Scientist: What surface does this nanobody cover on its target, a TIGR01244 family phosphatase from Reinekea?

Colleague: Mostly one face of the C-terminal helix, with strands on one side and loops on the other. Every structure and outcome here is a computed prediction, not an assay result.

Scientist: The target sequence is MSWTQIADNYFVSPQITLADVEEASRQGFDTIICNRPDAEDPGQPTFEEISAAATRAGMACIHIPMVNINISSAQVEALKPIVAEDKKVLAYCRSGRRSAVLFEATTQG

The starting nanobody is QVKLEESGGGLVQAGGSLRLSCAASGSINSNILRGWFRQAPGKEREFVADILWRFGFGYYADSVKGRFTIYRDNYKNTVYLQMNSLKPEDTAVYYCNAKNIYRQKRYWGQGTQVTVSS

Predicted complex (target, then binder):
């Protein structure tokens, strides 16, 4: 896997597959965060599909959708408790860009 | 009040390389996207690349992936664009850009001309 590590326990990725969910479990990830709204592209796995796979693999899966890189306070507040815990996180969107932007916004206060 | 000053543009043959620099001064903070847009004659300004300042996450337009590299130097408050394997289609005025990730507003440099000849 070539997911991008941006902090000790925080990784970002382009759109993941159901196979990637299983690989994340094998690599010891605790939580998957989906920063992608459903139906952005044809053939995109829905949040529900990814979440079901994550649950089967023993991971939490959380939806914090972002339509663009402009951050809302609600998105930051939703991510804060996850960042505050020492959990290994894989966050994704179409390219990983939105996921990385939200993490930086959340860790800056 | 952000001031952005580009340098490094010039004339180069196809296949060549250039490195653009953009120094920032004024009230620029962390949580900033820093990067580059370009505008060719008769075309709209288009995104080239940017970097998320604190963690160094870079993002590229498809047309430049694998040829251009963006990186930063925190000490000098400067972002660089290394442009390799240049093509005539890369000819444009390159504008340095900064954007606070909480805001829509972008700050622009004056632009630097890059000309790629055959």
């Amino acid at each position: 896997m070539s997911w991008t590590q941006i902090a000790d326990n925080y990784f970002v990725s382009p759109q993941i597959t159901l196979a990637d969910v299983e690989e994340a479990s094998r690599q010891g990830f605790d939580t998957i965060i989906c920063n992608r709204p459903d139906a952005e592209d044809p053939g995109q796995p829905t949040f529900e599909e990814i979440s079901a796979a994550a649950t089967r693999a023993g991971m939490a899966c959380i939806h914090i959708p972002m339509v663009n890189i402009n951050i809302s306070s609600a998105q930051v507040e939703a991510l804060k408790p996850i960042v505050a815990e020492d959990k290994k996180v894989l966050a994704y969107c179409r390219s990983g860009r939105r996921s990385a932007v939200l993490f930086e916004a959340t860790t800056q206060g | 009040q952000v001031k952005l000053e580009e340098s490094g543009g010039g004339l180069v043959q196809a296949g060549g390389s250039l490195r653009l620099s953009c120094a920032a001064s004024g009230s620029i903070n962390s949580n900033i996207l820093r990067g580059w847009f370009r505008q060719a004659p008769g075309k709209e300004r288009e995104f080239v690349a940017d970097i998320l300042w604190r963690f160094g996450f870079g993002y590229y337009a498809d047309s430049v992936k694998g040829r251009f590299t963006i990186y930063r130097d925190n000490y000098k408050n400067t972002v660089y664009l290394q442009m390799n394997s240049l093509k005539p289609e890369d000819t444009a005025v390159y504008y340095c850009n900064a954007k606070n990730i909480y805001r829509q507003k972008r700050y622009w440099g004056q632009g630097t001309q890059v000309t790629v000849s055959s």

Numbering is sequential along each chain, with no antibody scheme. Should N31I, in the binder's CDR1, go into affinity maturation?

Colleague: It's optional; predicted binding seems unaffected. Asn31 rests against the target's Gln108, whereas isoleucine only grazes it, and the binder's Tyr102 stops packing against the target's Ala105. Those contacts apparently matter little in this pose. The starting nanobody remains the working design.

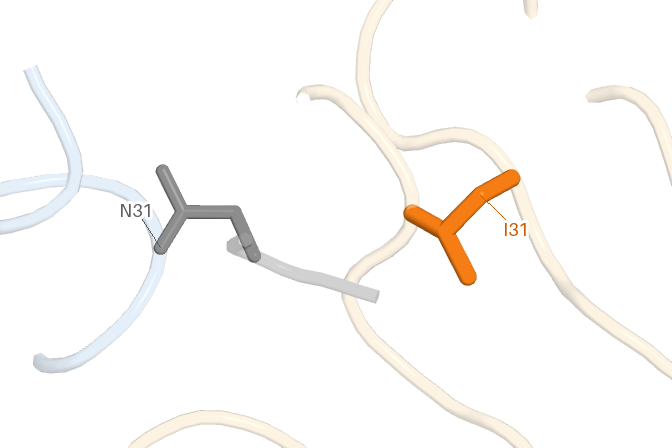
N31I, with the old binder laid onto the new pose and no target residue near enough to draw; close-ups show old side chains gray, new ones orange and target residues blue. In every panel, a dashed line is a polar contact in that particular model; a bond that most other predictions lack is treated as absent in the text.

Scientist: Is binding preserved, improved or reduced following F55Y, in CDR2?

Colleague: Preserved, by prediction. Both rings lie against the target's Ile6, Phe103 and Glu104. Tyrosine adds a hydrogen bond to the target's Thr107, which may only repay the cost of taking its hydroxyl out of water. Phe55 stays.

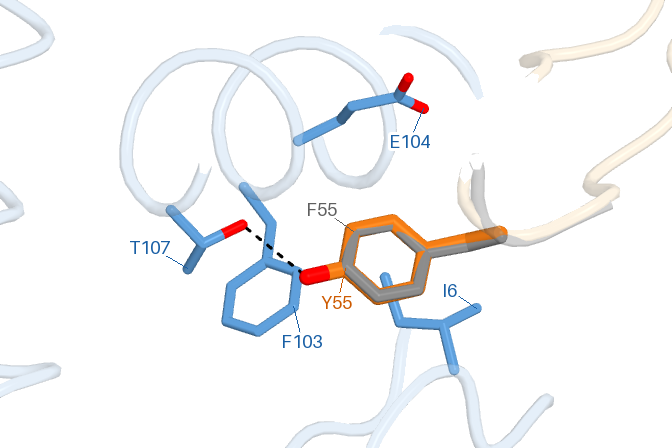
F55Y with the target's Ile6, Phe103, Glu104 and Thr107.

Scientist: If R54D were made in CDR2, would binding suffer?

Colleague: Yes, predicted binding would suffer. Arg54 packs against and hydrogen-bonds to the target's Glu104 and Thr107. With aspartate, no reliable pose emerges. A short acid probably lacks the reach and is repelled by Glu104, so we keep arginine.

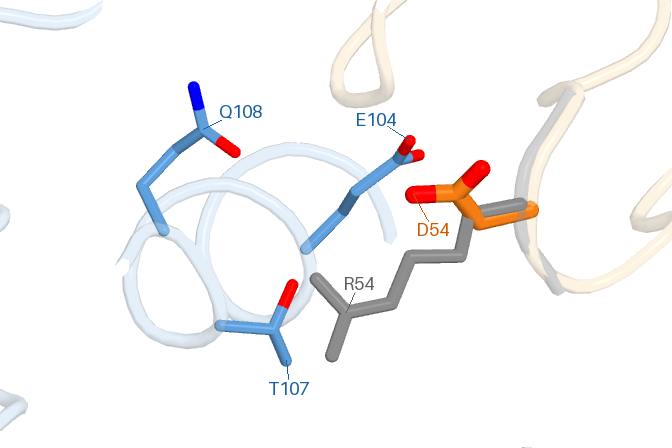
R54D with the target's Glu104, Thr107 and Gln108.

Scientist: Does the L52F candidate, also in CDR2, outperform the working design?

Colleague: Yes, it is predicted to, and it becomes the working design. Leu52 touches the target's Ala100, Val101 and Glu104. Phenylalanine keeps the first two, small nonpolar residues that a broad ring may cover better.

Its neighbors shift too. The binder's Phe47 and Tyr59 gain contacts with the target's Arg97 and Ser95 respectively, while Arg54 trades some packing and hydrogen bonds for a salt bridge to Glu104. The benefit could come partly from that resettling.

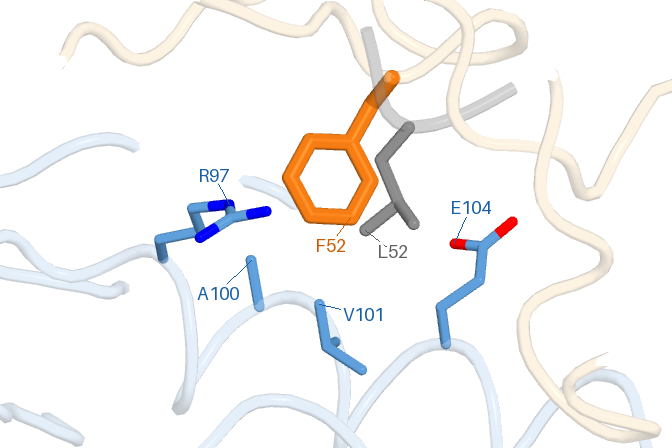
L52F with the target's Arg97, Ala100, Val101 and Glu104.

Scientist: Y102L, in CDR3: good idea or bad idea?

Colleague: Neither, really. Modelled binding holds steady. Either side chain lies on the target's Ala105 and Gly109, so this spot seems not to need a ring. Elsewhere, the binder's Asn31 gains a hydrogen bond to the backbone of the target's Gln108, and the binder's Ile101 leaves the target's Val101. Tyr102 stays.

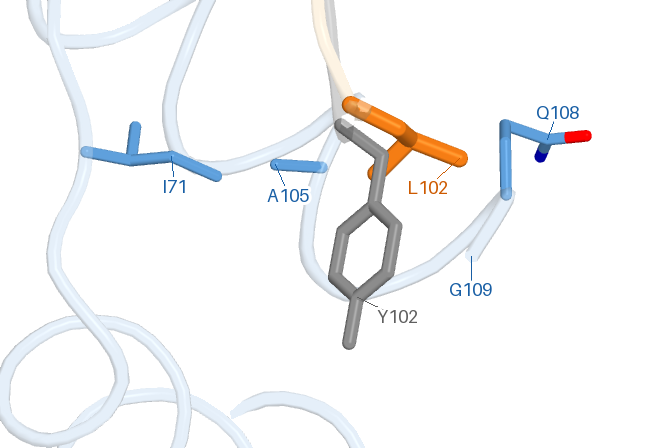
Y102L with the target's Ile71, Ala105, Gln108 and Gly109.

Scientist: Suppose K99Y goes into CDR3. What happens to binding?

Colleague: It is expected to increase, so the working design now carries L52F+K99Y. Lysine and tyrosine both pack against the target's Ile69 and hydrogen-bond to its Asn70, so the contacts alone don't explain the gain. A rigid, uncharged ring may suit that isoleucine better than a flexible, charged chain does.

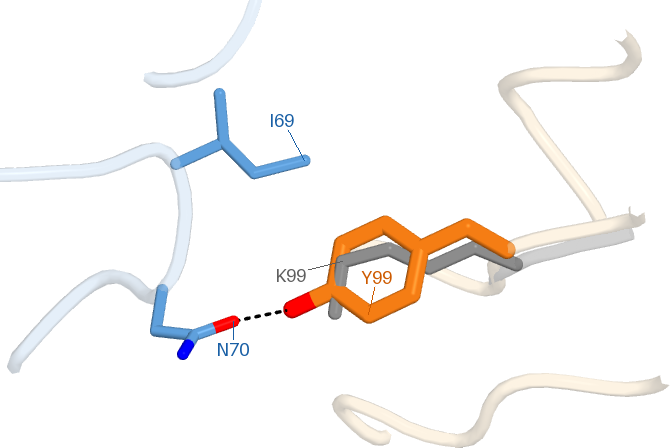
K99Y with the target's Ile69 and Asn70.

Scientist: With that background, should F55Y go into affinity maturation?

Colleague: No; here it seems to undermine predicted binding. Phe55 sits against the target's Ile6 and Glu104. Tyrosine keeps Ile6 but swaps the Glu104 packing for a hydrogen bond. The binder's Phe52, which also touches Glu104 in this working design, loses that contact. The new bond apparently doesn't compensate, and Phe55 stays.

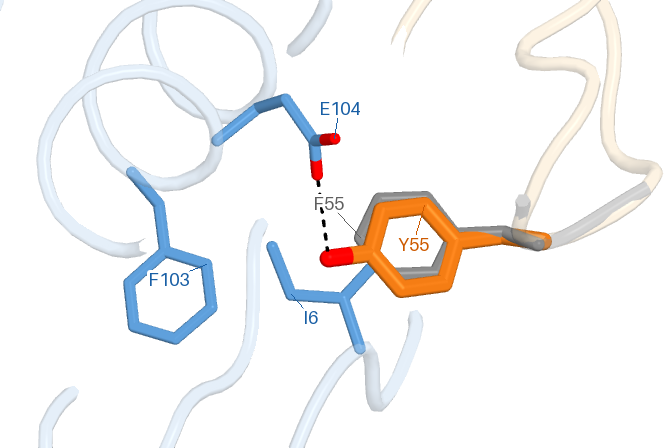
F55Y with the target's Ile6, Phe103 and Glu104.

Scientist: Is binding preserved, improved or reduced following Q104Y, in CDR3?

Colleague: Greatly reduced, in the prediction. The binder's Gln104 lies against the target's Asn70 and hydrogen-bonds to the backbone of its Ile71. Tyrosine merely packs on Ile71. The binder's Asn31 and Arg54 gain contacts on the helix while Phe52 loses one. I infer that the amide's grip on the target loop is hard to replace, so glutamine stays.

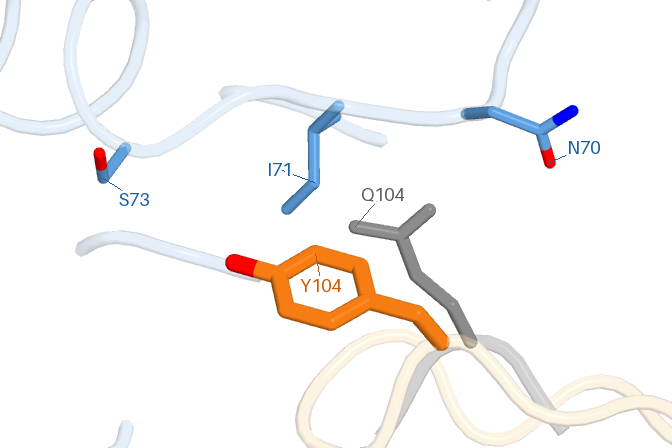
Q104Y with the target's Asn70, Ile71 and Ser73.

Scientist: If R54W were made, would binding suffer?

Colleague: Yes, modelled binding would suffer badly. Arg54 forms a salt bridge with the target's Glu104, whereas tryptophan finds no lasting contact. The binder's Phe52 also loses Glu104, though its Tyr102 gains the target's Ala105. Taken with the aspartate result, this suggests the position needs arginine's charge and polar reach, which bulk can't supply. Arginine stays.

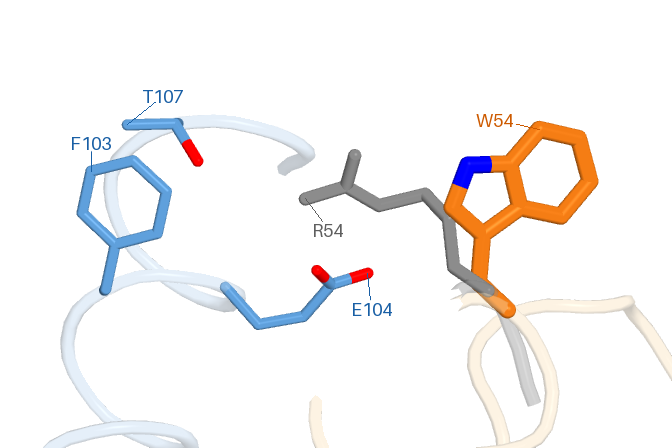
R54W with the target's Phe103, Glu104 and Thr107.

Scientist: Does the F57L candidate, in CDR2, outperform the working design?

Colleague: Yes, it is computed to bind better, making the working design L52F+K99Y+F57L. Phe57 touches Thr4 and Ile6 on the target's strand, and leucine keeps only Thr4. Losing a contact doesn't explain an improvement. Perhaps a smaller nonpolar side chain fits more easily alongside the binder's nearby rings.

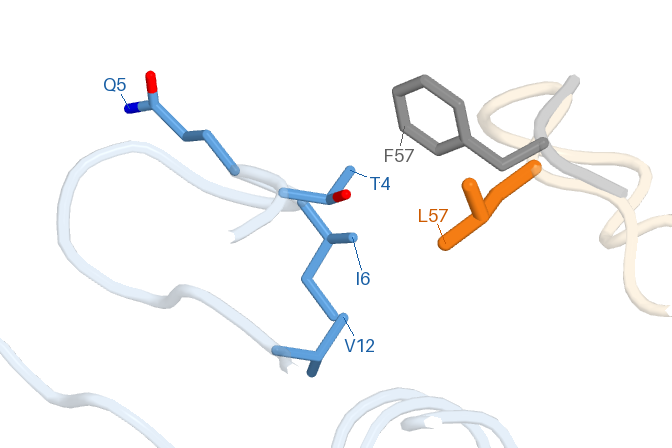
F57L with the target's Thr4, Gln5, Ile6 and Val12.

Scientist: N31S: good idea or bad idea?

Colleague: Bad idea; predicted binding drops. In this working design, Asn31 hydrogen-bonds to the target's Glu104, Thr107 and Gln108. Serine only brushes Glu104 and Gln108, probably because it is too short to span that network. The binder's Arg106 also comes near the target's like-charged Arg97. Isoleucine was tolerated in the starting pose, but Asn31 had no such network there. We keep asparagine.

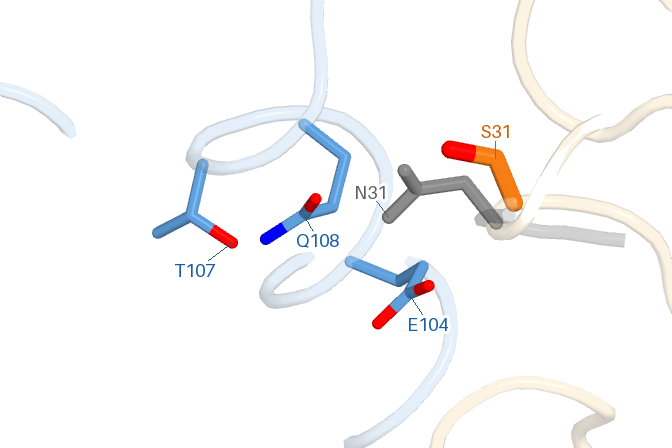
N31S with the target's Glu104, Thr107 and Gln108.

Scientist: Suppose F55Y goes in now, alongside Leu57. What happens?

Colleague: Binding is predicted to decrease sharply, so Phe55 stays. Tyrosine keeps phenylalanine's packing on the target's Ile6 and Glu104 and adds a hydrogen bond to Glu104, while the binder's Arg106 approaches the target's Arg97. That repulsion may contribute, but the contacts don't account for so large a loss. The same swap has gone from neutral to very costly as its surroundings changed.

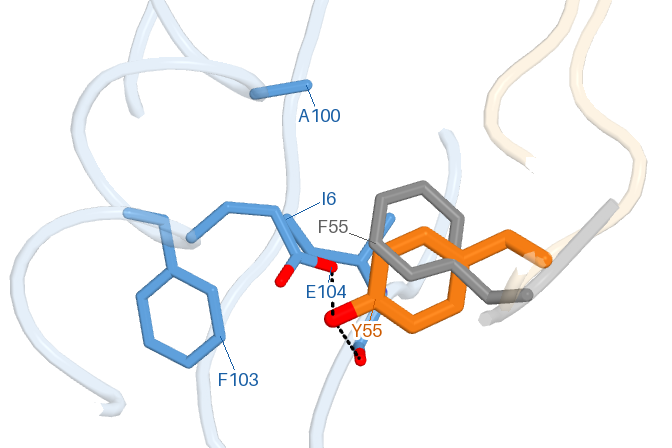
F55Y with the target's Ile6, Ala100, Phe103 and Glu104.

Scientist: Should Y99F go into affinity maturation?

Colleague: It's optional; computed binding seems unaffected. Phenylalanine still packs against the target's Ile69 but can't hydrogen-bond to Asn70, and a salt bridge from the binder's Asp62 to the target's Arg94 disappears. This suggests the ring matters more than the hydroxyl. The working design keeps Tyr99.

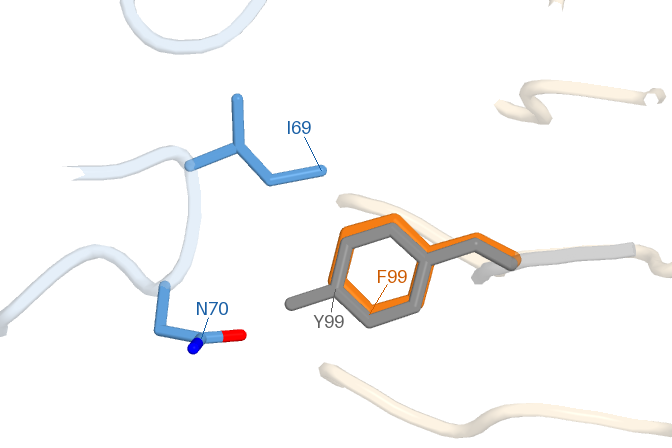
Y99F with the target's Ile69 and Asn70.

Scientist: Is binding preserved, improved or reduced following W53L, in CDR2?

Colleague: Reduced, according to the prediction. Neither tryptophan nor leucine makes a stable contact with the target, so the interface offers no explanation. Trp53 may help shape the loop that presents the binder's Phe52, Arg54 and Phe55. It stays.

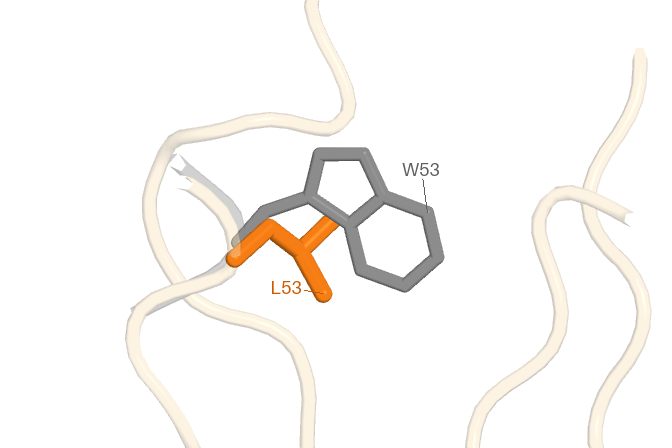
W53L, with no target residue near enough to draw.

Scientist: If D50T were made in CDR2, would binding suffer?

Colleague: Yes, it is expected to suffer severely. Asp50 forms a salt bridge with the target's Arg97, and the threonine candidate has no dependable pose. A neutral side chain would leave that arginine without its counter-charge, so the pair probably anchors the interface. We keep Asp50.

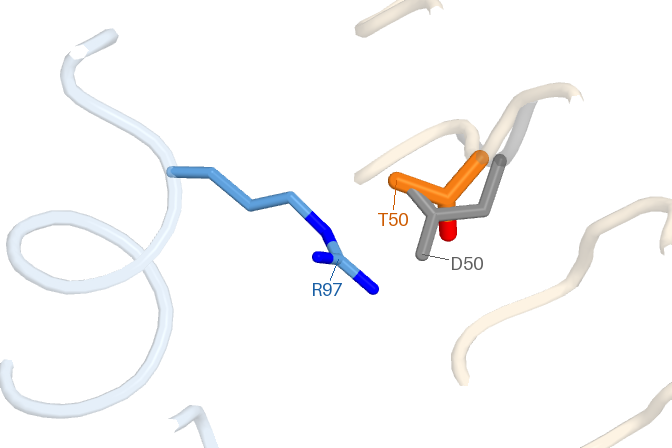
D50T, laid onto the earlier design's pose, with the target's Arg97.

Scientist: Does the F52K candidate outperform the working design?

Colleague: No, it is predicted to underperform by a wide margin. Phe52 covers the target's Ala100, Val101 and Glu104, while with lysine the complex finds no convincing arrangement. Although Glu104 is nearby, lysine would probably bury a charge against a nonpolar patch that accepts leucine and prefers phenylalanine. Phe52 stays.

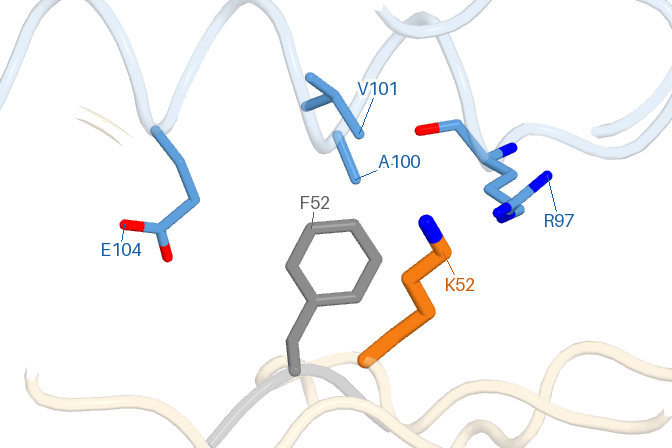
F52K, laid onto the earlier design's pose, with the target's Arg97, Ala100, Val101 and Glu104.

Scientist: Q104E: good idea or bad idea?

Colleague: Bad idea; modelled binding drops steeply. The binder's Gln104 packs against the target's Asn70 and Ile71 and hydrogen-bonds to the Ile71 backbone. Glutamate hardly reaches Ile71 and Ser72. It has nearly the same shape, but it carries a charge and can't donate a side-chain hydrogen bond. Since tyrosine also loses the backbone bond, the amide itself appears important, and we keep it.

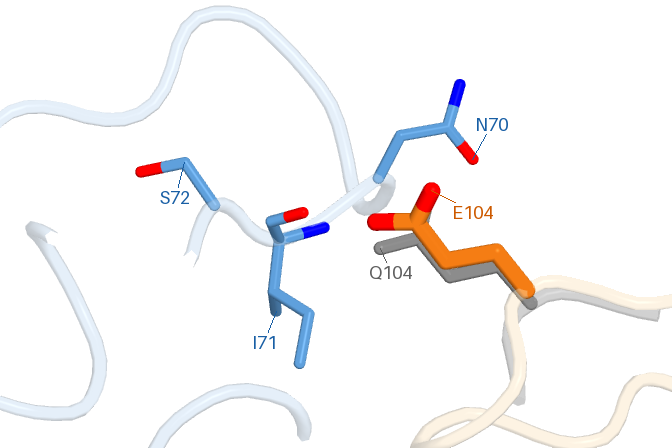
Q104E with the target's Asn70, Ile71 and Ser72.

Scientist: And if Y99T is introduced, what happens to binding?

Colleague: The prediction is a large decrease, so Tyr99 stays. Tyrosine reaches the target's Ile69 and Asn70, whereas threonine holds on to neither. Along the helix, the binder's Asn31 and Arg54 gain packing and Phe52 loses some. Lysine, tyrosine and phenylalanine all reach Ile69, so length seems necessary here, with a ring preferred.

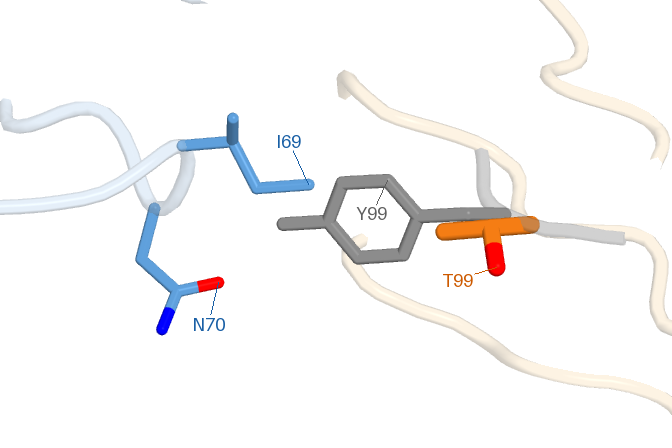
Y99T with the target's Ile69 and Asn70.

Scientist: Which design comes out best overall?

Colleague: The one carrying L52F+K99Y+F57L. It is predicted to bind far better than the start, though confidence in its modelled interface is only moderate.

Its sequence is QVKLEESGGGLVQAGGSLRLSCAASGSINSNILRGWFRQAPGKEREFVADIFWRFGLGYYADSVKGRFTIYRDNYKNTVYLQMNSLKPEDTAVYYCNAYNIYRQKRYWGQGTQVTVSS

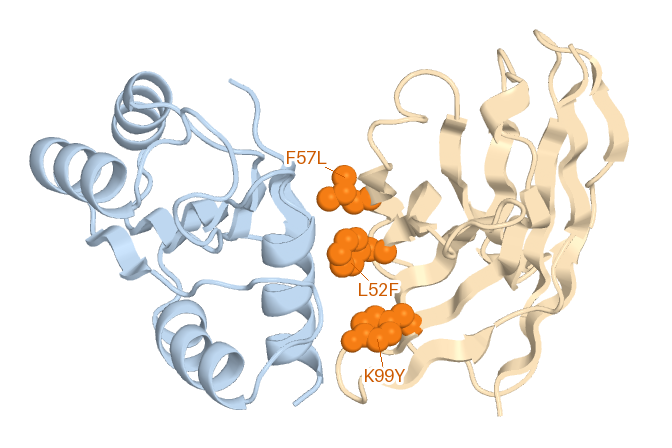
The whole final complex, with the target pale blue, the binder pale orange and side chains that differ from the start as orange spheres.

Scientist: So what does this target want from a binder?

Colleague: The predictions favor a nonpolar center flanked by matched charges. On the helix, that means the binder's Phe52 over the target's Ala100 and Val101, with Asp50 paired to the target's Arg97 and Arg54 to its Glu104. Toward the strand, they favor the binder's Phe55 against the target's Ile6 and the smaller Leu57 against its Thr4.

At the target's loop, they favor an aromatic ring at binder position 99 against Ile69, and glutamine at binder position 104 bonding to the Ile71 backbone. The binder's Asn31 secures the end of the helix, and Trp53 is worth keeping despite its lack of direct contact. Binder position 102 accepts tyrosine or leucine.

In the binder, the predictions argue against removing either charge at 50 and 54, putting lysine at 52, shortening 31 or 99, and replacing the amide at 104. They also disfavor tyrosine at 55 in the improved designs, where an extra hydrogen bond comes with weaker predicted binding.